# Single and paired edits to a minibinder against L-2-amino-thiazoline-4-carboxylic acid hydrolase

The target was L-2-amino-thiazoline-4-carboxylic acid hydrolase from Desulfovibrionaceae.

Target sequence: MKEQPVSQLTRRCIEAELYGQLYETITEKLGKEAALEIIAENLRKTAFQAGQEFAALAQEKSLAHFATVVEIWKKGDAIEVADISIDGNTLSIEVVRCMYQESYRKMGLPEELCRMLSCSRDEPFAKGYSRKIRMERLTTLADGGNHCPFIFHWD

Starting minibinder: MADALKELREIKDAFQKIFKRLARLILSFGSEQQEELLKQLSDRVESLWKAIIEYVVKHMGDDGSQFSPADVFRRFNFDEFLSDVFRRLRRRSQ

This is the structural model for those sequences.
């Protein structure tokens, strides 16, 4: 029986354990402000690079190709998408459940770290894919909202 | 800078312990998945360590030190350590 590829959820949970334990250590040695700044900048840079790598898989960059990242995000029932559509230069994605955030909270990670580990990566990822993409997301499940309404504009 | 380098050494030691624990968790996966996960973990460890060094050099280097982030990173690199852990984990999973 062939082994299945590791799901994105599993990869993020392993990363979250690394970041969580390092957050505690860096806080102890350098202070909480240092820990948050180091981790946030690292996550921004790695998300941006991941966006560039995803773009490199396309013959031509487009919102349609960019939208296929949702298949990666969904794998293993990691998120529930109520709607996804492209209208002109706007991609809309309605996420109504997020196992990434549920898993991070079950792990006992601090609230500020939970939001950084996935939600803060989305805009840098989009910018890494193309500088023409601008993201809006007025609320998130991580902040106690009922959904994550992603809107990506292609300028 | 001497105090900052002492803190870096302590963080590096903790980082190595954290890496070893997570690498042991990776043993619960198949051999192909283990290689994939170890590479991912190693890449994050390296990028996080660079970020820690850059922060410390920028914010806690207050004496006009000759050490750049690159020099400090070379002094505290993880390459041999990561390779050795990978070899040990593969032997244990057999």
């Amino acid at each position: 029986m062939k082994e299945q590829p590791v799901s994105q959820l599993t990869r993020r949970c392993i990363e979250a354990e690394l970041y969580g334990q390092l957050y505690e250590t860096i806080t102890e040695k350098l202070g909480k402000e240092a820990a948050l700044e180091i981790i946030a900048e690292n996550l921004r840079k790695t998300a941006f690079q991941a966006g560039q790598e995803f773009a490199a898989l396309a013959q031509e960059k487009s919102l349609a190709h960019f939208a296929t990242v949702v298949e990666i995000w969904k794998k293993g029932d990691a998120i529930e998408v109520a709607d996804i559509s492209i209208d002109g230069n706007t991609l809309s994605i309605e996420v109504v459940r997020c196992m990434y955030q549920e898993s991070y909270r079950k792990m006992g990670l601090p609230e500020e770290l939970c939001r950084m580990l996935s939600c803060s990566r989305d805009e840098p990822f989009a910018k890494g894919y193309s500088r023409k993409i601008r993201m809006e997301r007025l609320t998130t499940l991580a902040d106690g909202g009922n959904h994550c309404p992603f809107i990506f504009h292609w300028d | 800078m001497a105090d900052a380098l002492k803190e870096l050494r302590e963080i590096k030691d903790a980082f190595q312990k954290i890496f070893k624990r997570l690498a042991r968790l990776i043993l619960s996966f198949g051999s192909e998945q283990q290689e994939e996960l170890l590479k991912q973990l190693s890449d994050r460890v390296e990028s996080l360590w660079k970020a820690i060094i850059e922060y410390v050099v920028k914010h806690m280097g207050d004496d006009g030190s000759q050490f750049s982030p690159a020099d400090v990173f070379r002094r505290f690199n993880f390459d041999e350590f990561l390779s050795d852990v990978f070899r040990r984990l593969r032997r244990r999973s057999q």

All structures and binding effects described here were predicted by computation, not measured in a laboratory.

## Round 1: A51S

A51S left computed binding essentially unchanged. In binder helix 2, A51 had only grazed target I38 and N42, whereas serine packed against N42 and hydrogen-bonded to it. That bond brought no clear benefit, and the starting design remained the parent sequence.

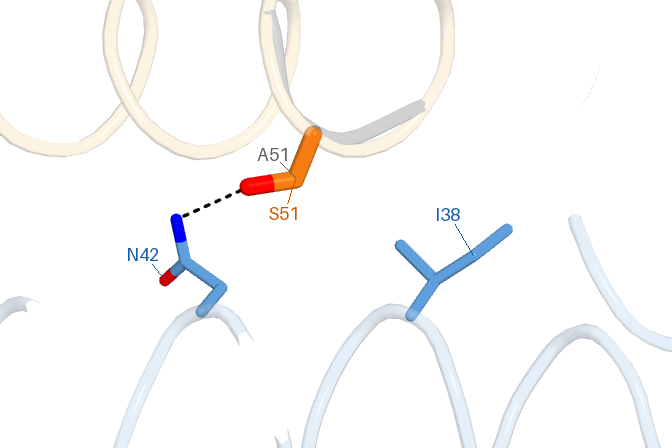
A51S beside target I38 and N42, with the old side chain gray, the new one orange and target residues blue. These views use one predicted model apiece and draw its polar contacts as dashes; a bond that most other predictions lack is treated as absent in the text.

## Round 2: I18T

The I18T variant scored level with the parent sequence and was not kept. In helix 1, isoleucine had rested against target L18, Q21 and L22, and the smaller threonine reached only the first two. Binder R21 gained a salt bridge to target E17, possibly offsetting lost packing.

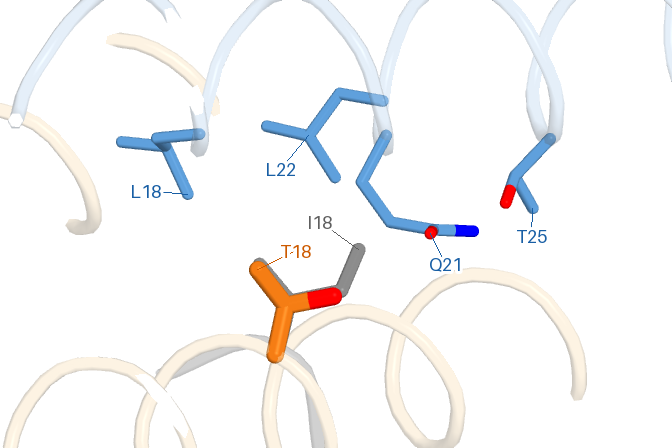
I18T with target L18, Q21, L22 and T25.

## Round 3: V56Q

With V56Q, computed binding went down, and the edit was dropped. Glutamine lay against target L30, which the helix 2 valine had scarcely reached, but a polar amide is probably a poor partner for leucine. Binder F15 and I18 also lost contact with target L18.

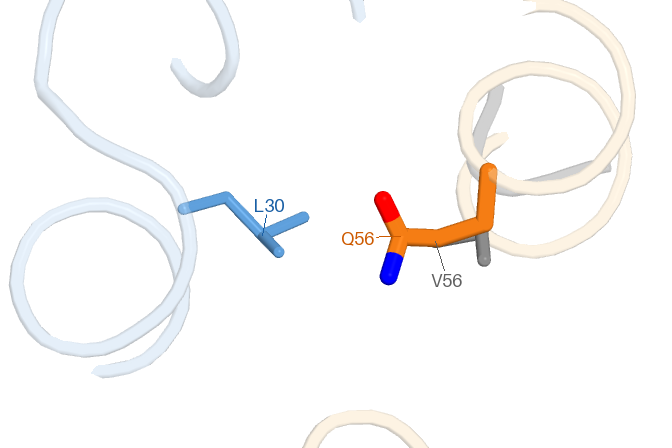
V56Q next to target L30.

## Round 4: L48I+E54Q

L48I+E54Q performed much like the parent sequence in silico and was set aside. Both positions lie in helix 2. Isoleucine kept the leucine's contacts with target Y19, L22 and N42 but lost L18, while Q54 replaced a salt bridge to target K45 with a hydrogen bond. Preserving hydrophobic bulk and a polar link to the lysine apparently sufficed.

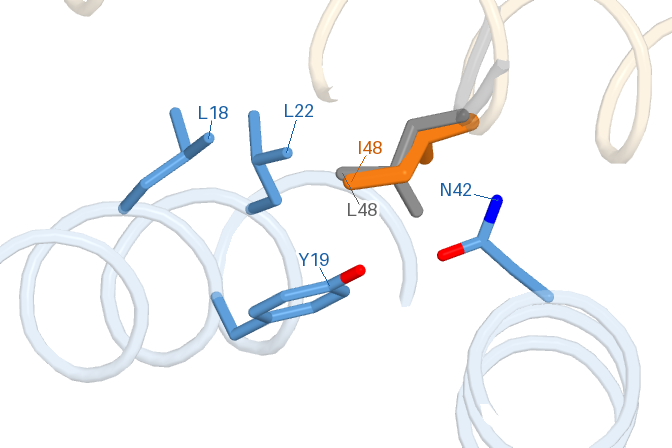
L48I among target L18, Y19, L22 and N42.

## Round 5: Q16E+A51D

Q16E+A51D outperformed the parent sequence in silico and replaced it. Position 16, in helix 1, had no persistent target contact before or after. D51 hydrogen-bonded to target N42 and formed a salt bridge with K45. Serine had bonded to N42 without benefit, so the charge pair was a plausible source of the gain, although neither edit was tested alone.

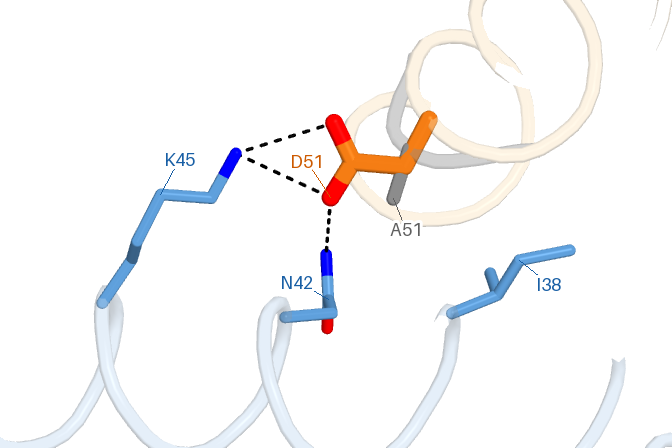
A51D with target I38, N42 and K45.

## Round 6: Q33A+Q40R

Computed binding held steady with Q33A+Q40R, and neither helix 2 edit was retained. Alanine gave up a hydrogen bond to the backbone of target Q4 and most of the contact with V6. R40 still lay against target R11, but lost the glutamine's hydrogen bonds to it and brought positive charge near R11 and R12. The contacts did not explain why this was tolerated.

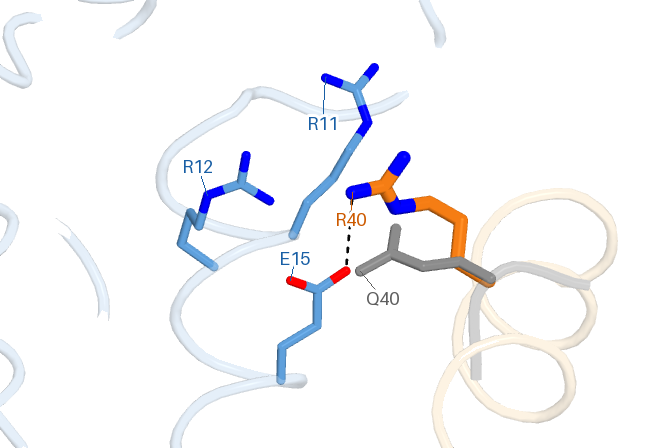
Q40R near target R11, R12 and E15.

## Round 7: L22R+Q40L

L22R+Q40L scored about the same as the parent sequence, which stayed in place. In helix 1, binder L22 had touched target E17 and L18. Arginine left L18 but added a salt bridge to E17. L40 packed against target R11 and E15, yet its side chain could not hydrogen-bond to R11 as glutamine had. A gain and a loss may have cancelled.

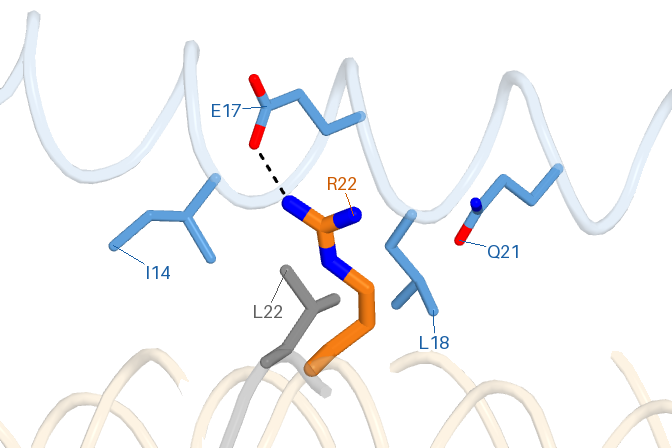
L22R with target I14, E17, L18 and Q21.

## Round 8: I18S+Y55R

I18S+Y55R was inferior by the score and was discarded. S18 hydrogen-bonded to target Q21 but no longer reached L18 or L22. In helix 2, R55 kept the tyrosine's contacts with target A34 and I38 and formed a salt bridge with E37. The new polar bonds may not have repaid the loss of an aliphatic side chain and an aromatic ring, but the two effects could not be separated.

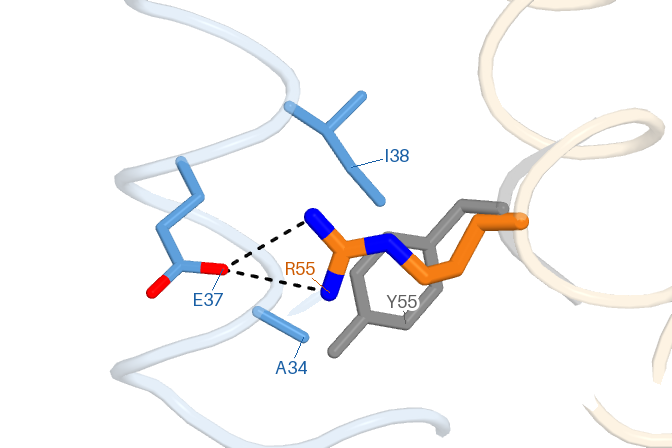
Y55R against target A34, E37 and I38.

## Round 9: L22R

Computed binding went up with L22R alone, and this variant became the parent sequence. Arginine again traded contact with target L18 for a salt bridge to E17, an acidic neighbor that leucine could only lean on. Binder F15 gained packing against target T25 and I26, and binder L41 against I14. Comparison with round 7 implied that Q40L had masked the benefit.

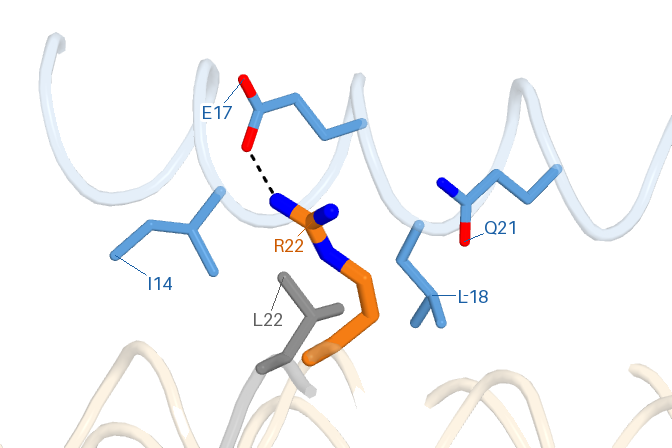
L22R alongside target I14, E17, L18 and Q21.

## Round 10: Q40E+L48E

Q40E+L48E was expected to be a much weaker binder and was rejected. No reliable bound arrangement emerged. In the parent sequence, Q40 had hydrogen-bonded to the backbone of target R11, and L48 had nestled against target L22, I26, I39 and N42. Burying a carboxylate in that largely hydrophobic site was probably costly, though E40 might also have been repelled by target E15.

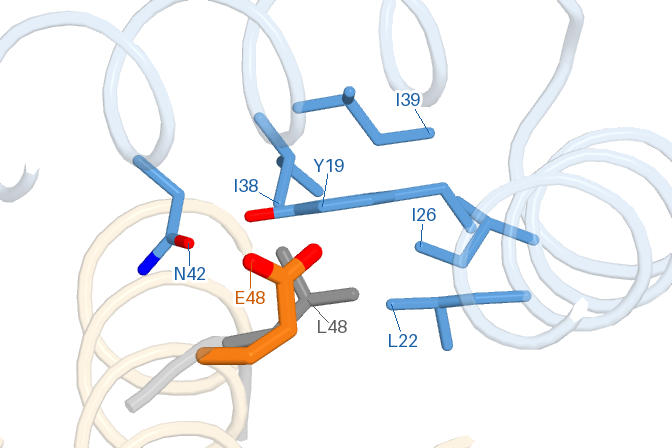
L48E with target Y19, L22, I26, I38, I39 and N42.

## Round 11: L37S+D51R

L37S+D51R scored far below the parent sequence and was abandoned. The complex could not be modelled with confidence. Serine removed a helix 2 leucine that had covered target V6 and I14. Arginine reversed the charge of D51, which had bonded to target N42 and K45, and would be expected to repel that lysine. Either edit could have been responsible.

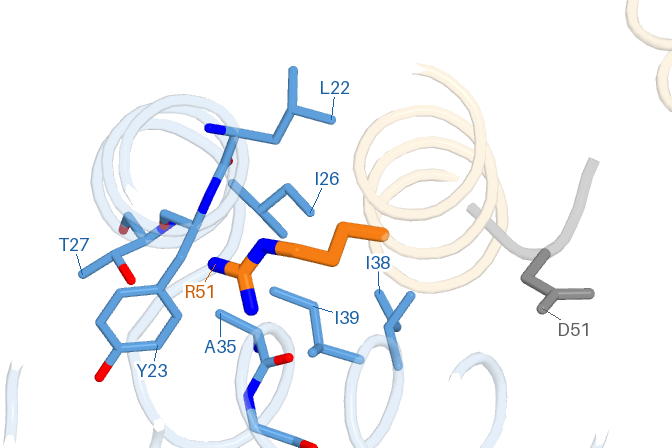
D51R laid onto the earlier design's pose, with target residues including L22, I26, I38 and I39.

## Round 12: S31P

S31P underperformed in silico and was not adopted. Serine and proline each only brushed target E3, so the contacts offered no explanation. Proline may have constrained the backbone unfavorably at the start of helix 2.

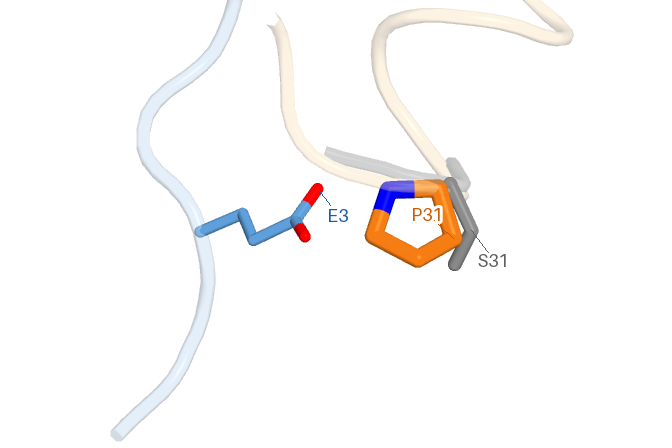
S31P near target E3.

## Round 13: I18M+Q40V

Computed binding fell with I18M+Q40V, leaving the parent sequence in place. Methionine touched target Q21 and L22 just as isoleucine had. V40 lay against target E15 but lost the hydrogen bond to the R11 backbone, and binder F15 lost contact with target T25. The decline fitted the apparent cost of Q40L, although I18M may have contributed.

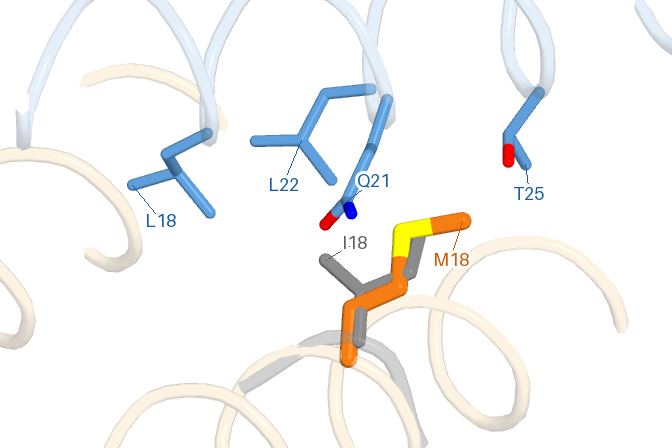
I18M with target L18, Q21, L22 and T25.

## Round 14: A14F+Y55L

A14F+Y55L was far inferior by the score and was not pursued. In helix 1, F14 packed against target Q21 and T25, where alanine had only skimmed T25, while neighboring binder F15 lost target T25 and I26. L55 kept target A34 and I38 but lost E37. Crowding by the new ring, removal of the tyrosine, or both could have caused the drop.

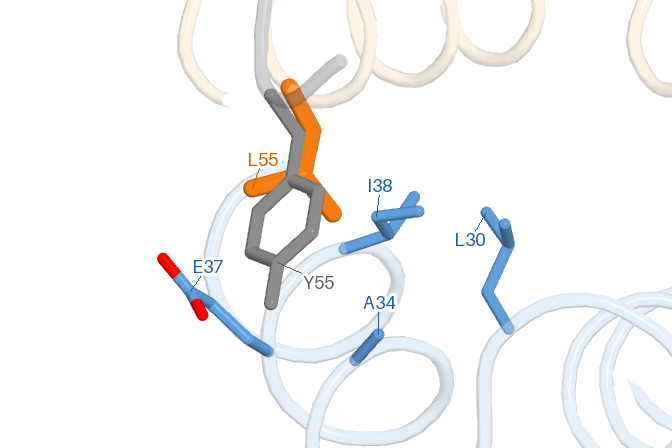
Y55L with target L30, A34, E37 and I38.

## Round 15: I26L+V45L

I26L+V45L was expected to be a stronger binder and became the parent sequence. In helix 1, binder I26 had made no lasting target contact, but leucine reached target I14. In helix 2, V45 had rested on target L18, whereas L45 only grazed target L22, and binder F19 now met L18. The pair probably improved the hydrophobic fit, though neither edit could be credited individually.

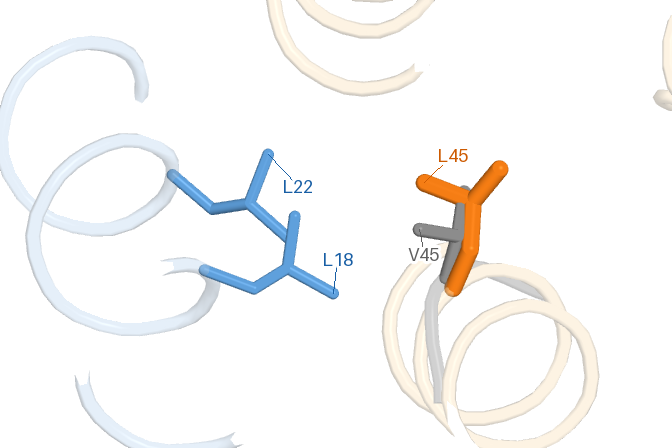
V45L near target L18 and L22.

## Round 16: E36N

E36N made no appreciable difference to computed binding and was not carried forward. The helix 2 glutamate's salt bridge to target R11 became a hydrogen bond from asparagine, suggesting that a neutral polar partner served about as well.

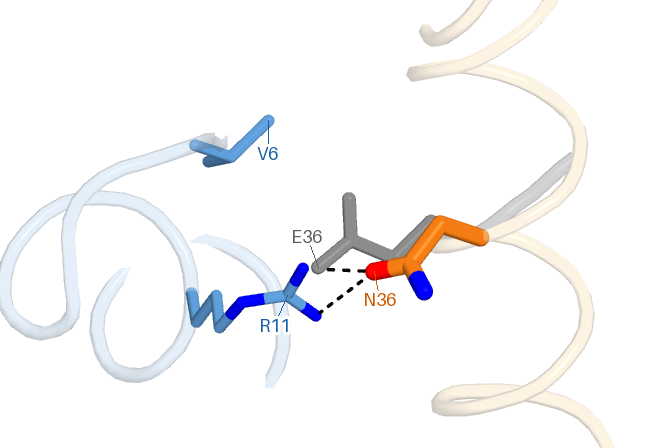
E36N beside target V6 and R11.

## Round 17: I11G+L26K

With I11G+L26K, computed binding went down sharply, and the pair was rejected. The binder could not be confidently placed on the target. Glycine removed the side chain that had packed against target K29 and L30, and may have destabilized helix 1. Lysine put a charge where binder L26 had met hydrophobic target I14. Their separate costs were unknown.

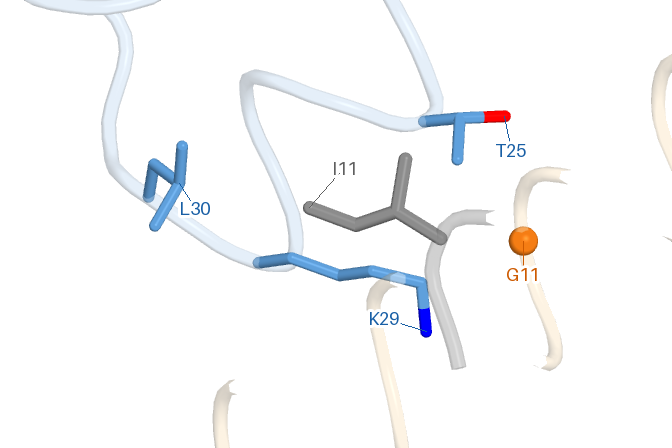
I11G with target T25, K29 and L30.

## Final design and target preferences

The best design came from round 15 and carried Q16E+L22R+I26L+V45L+A51D. It scored far above the starting design, with a confidently predicted interface.

Final minibinder: MADALKELREIKDAFEKIFKRRARLLLSFGSEQQEELLKQLSDRLESLWKDIIEYVVKHMGDDGSQFSPADVFRRFNFDEFLSDVFRRLRRRSQ

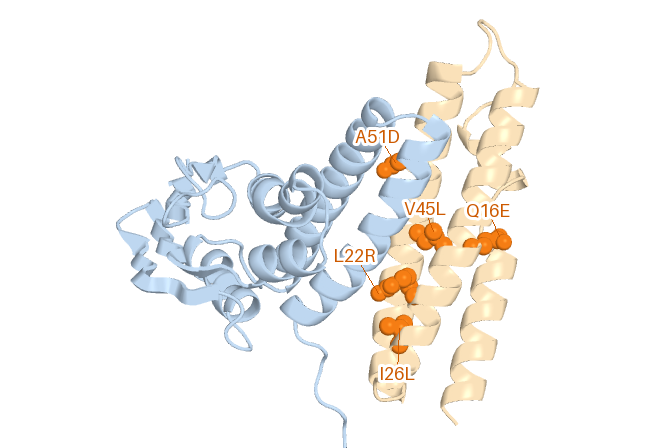
The final complex, with the target pale blue, the binder pale orange and side chains that differ from the start as orange spheres.

The predictions favored hydrophobic packing along the target's helices. Binder I11, F15, L48, I52, Y55 and V56 covered the patch around target L22, I26, L30 and I38, while binder F19, L26, L37 and L41 covered target I14 and L18. Isoleucine appeared acceptable at binder position 48, and threonine at 18.

Around this core, the predictions favored complementary charges: arginine at binder position 22 for target E17, the only edit to raise computed binding alone, and probably aspartate at 51 for target N42 and K45. Binder R44 paired with target E15 but was never varied. Neutral amides were tolerated at binder positions 36 and 54, and position 40 seemed to suit glutamine better than an aliphatic residue.

The predictions argued against proline at binder position 31 and glutamine at 56. On evidence from paired edits only, they also disfavored charges at 26 or 48, a positive charge at 51, shrinking I11 or L37, a bulky ring at 14, and replacing Y55 with leucine or arginine.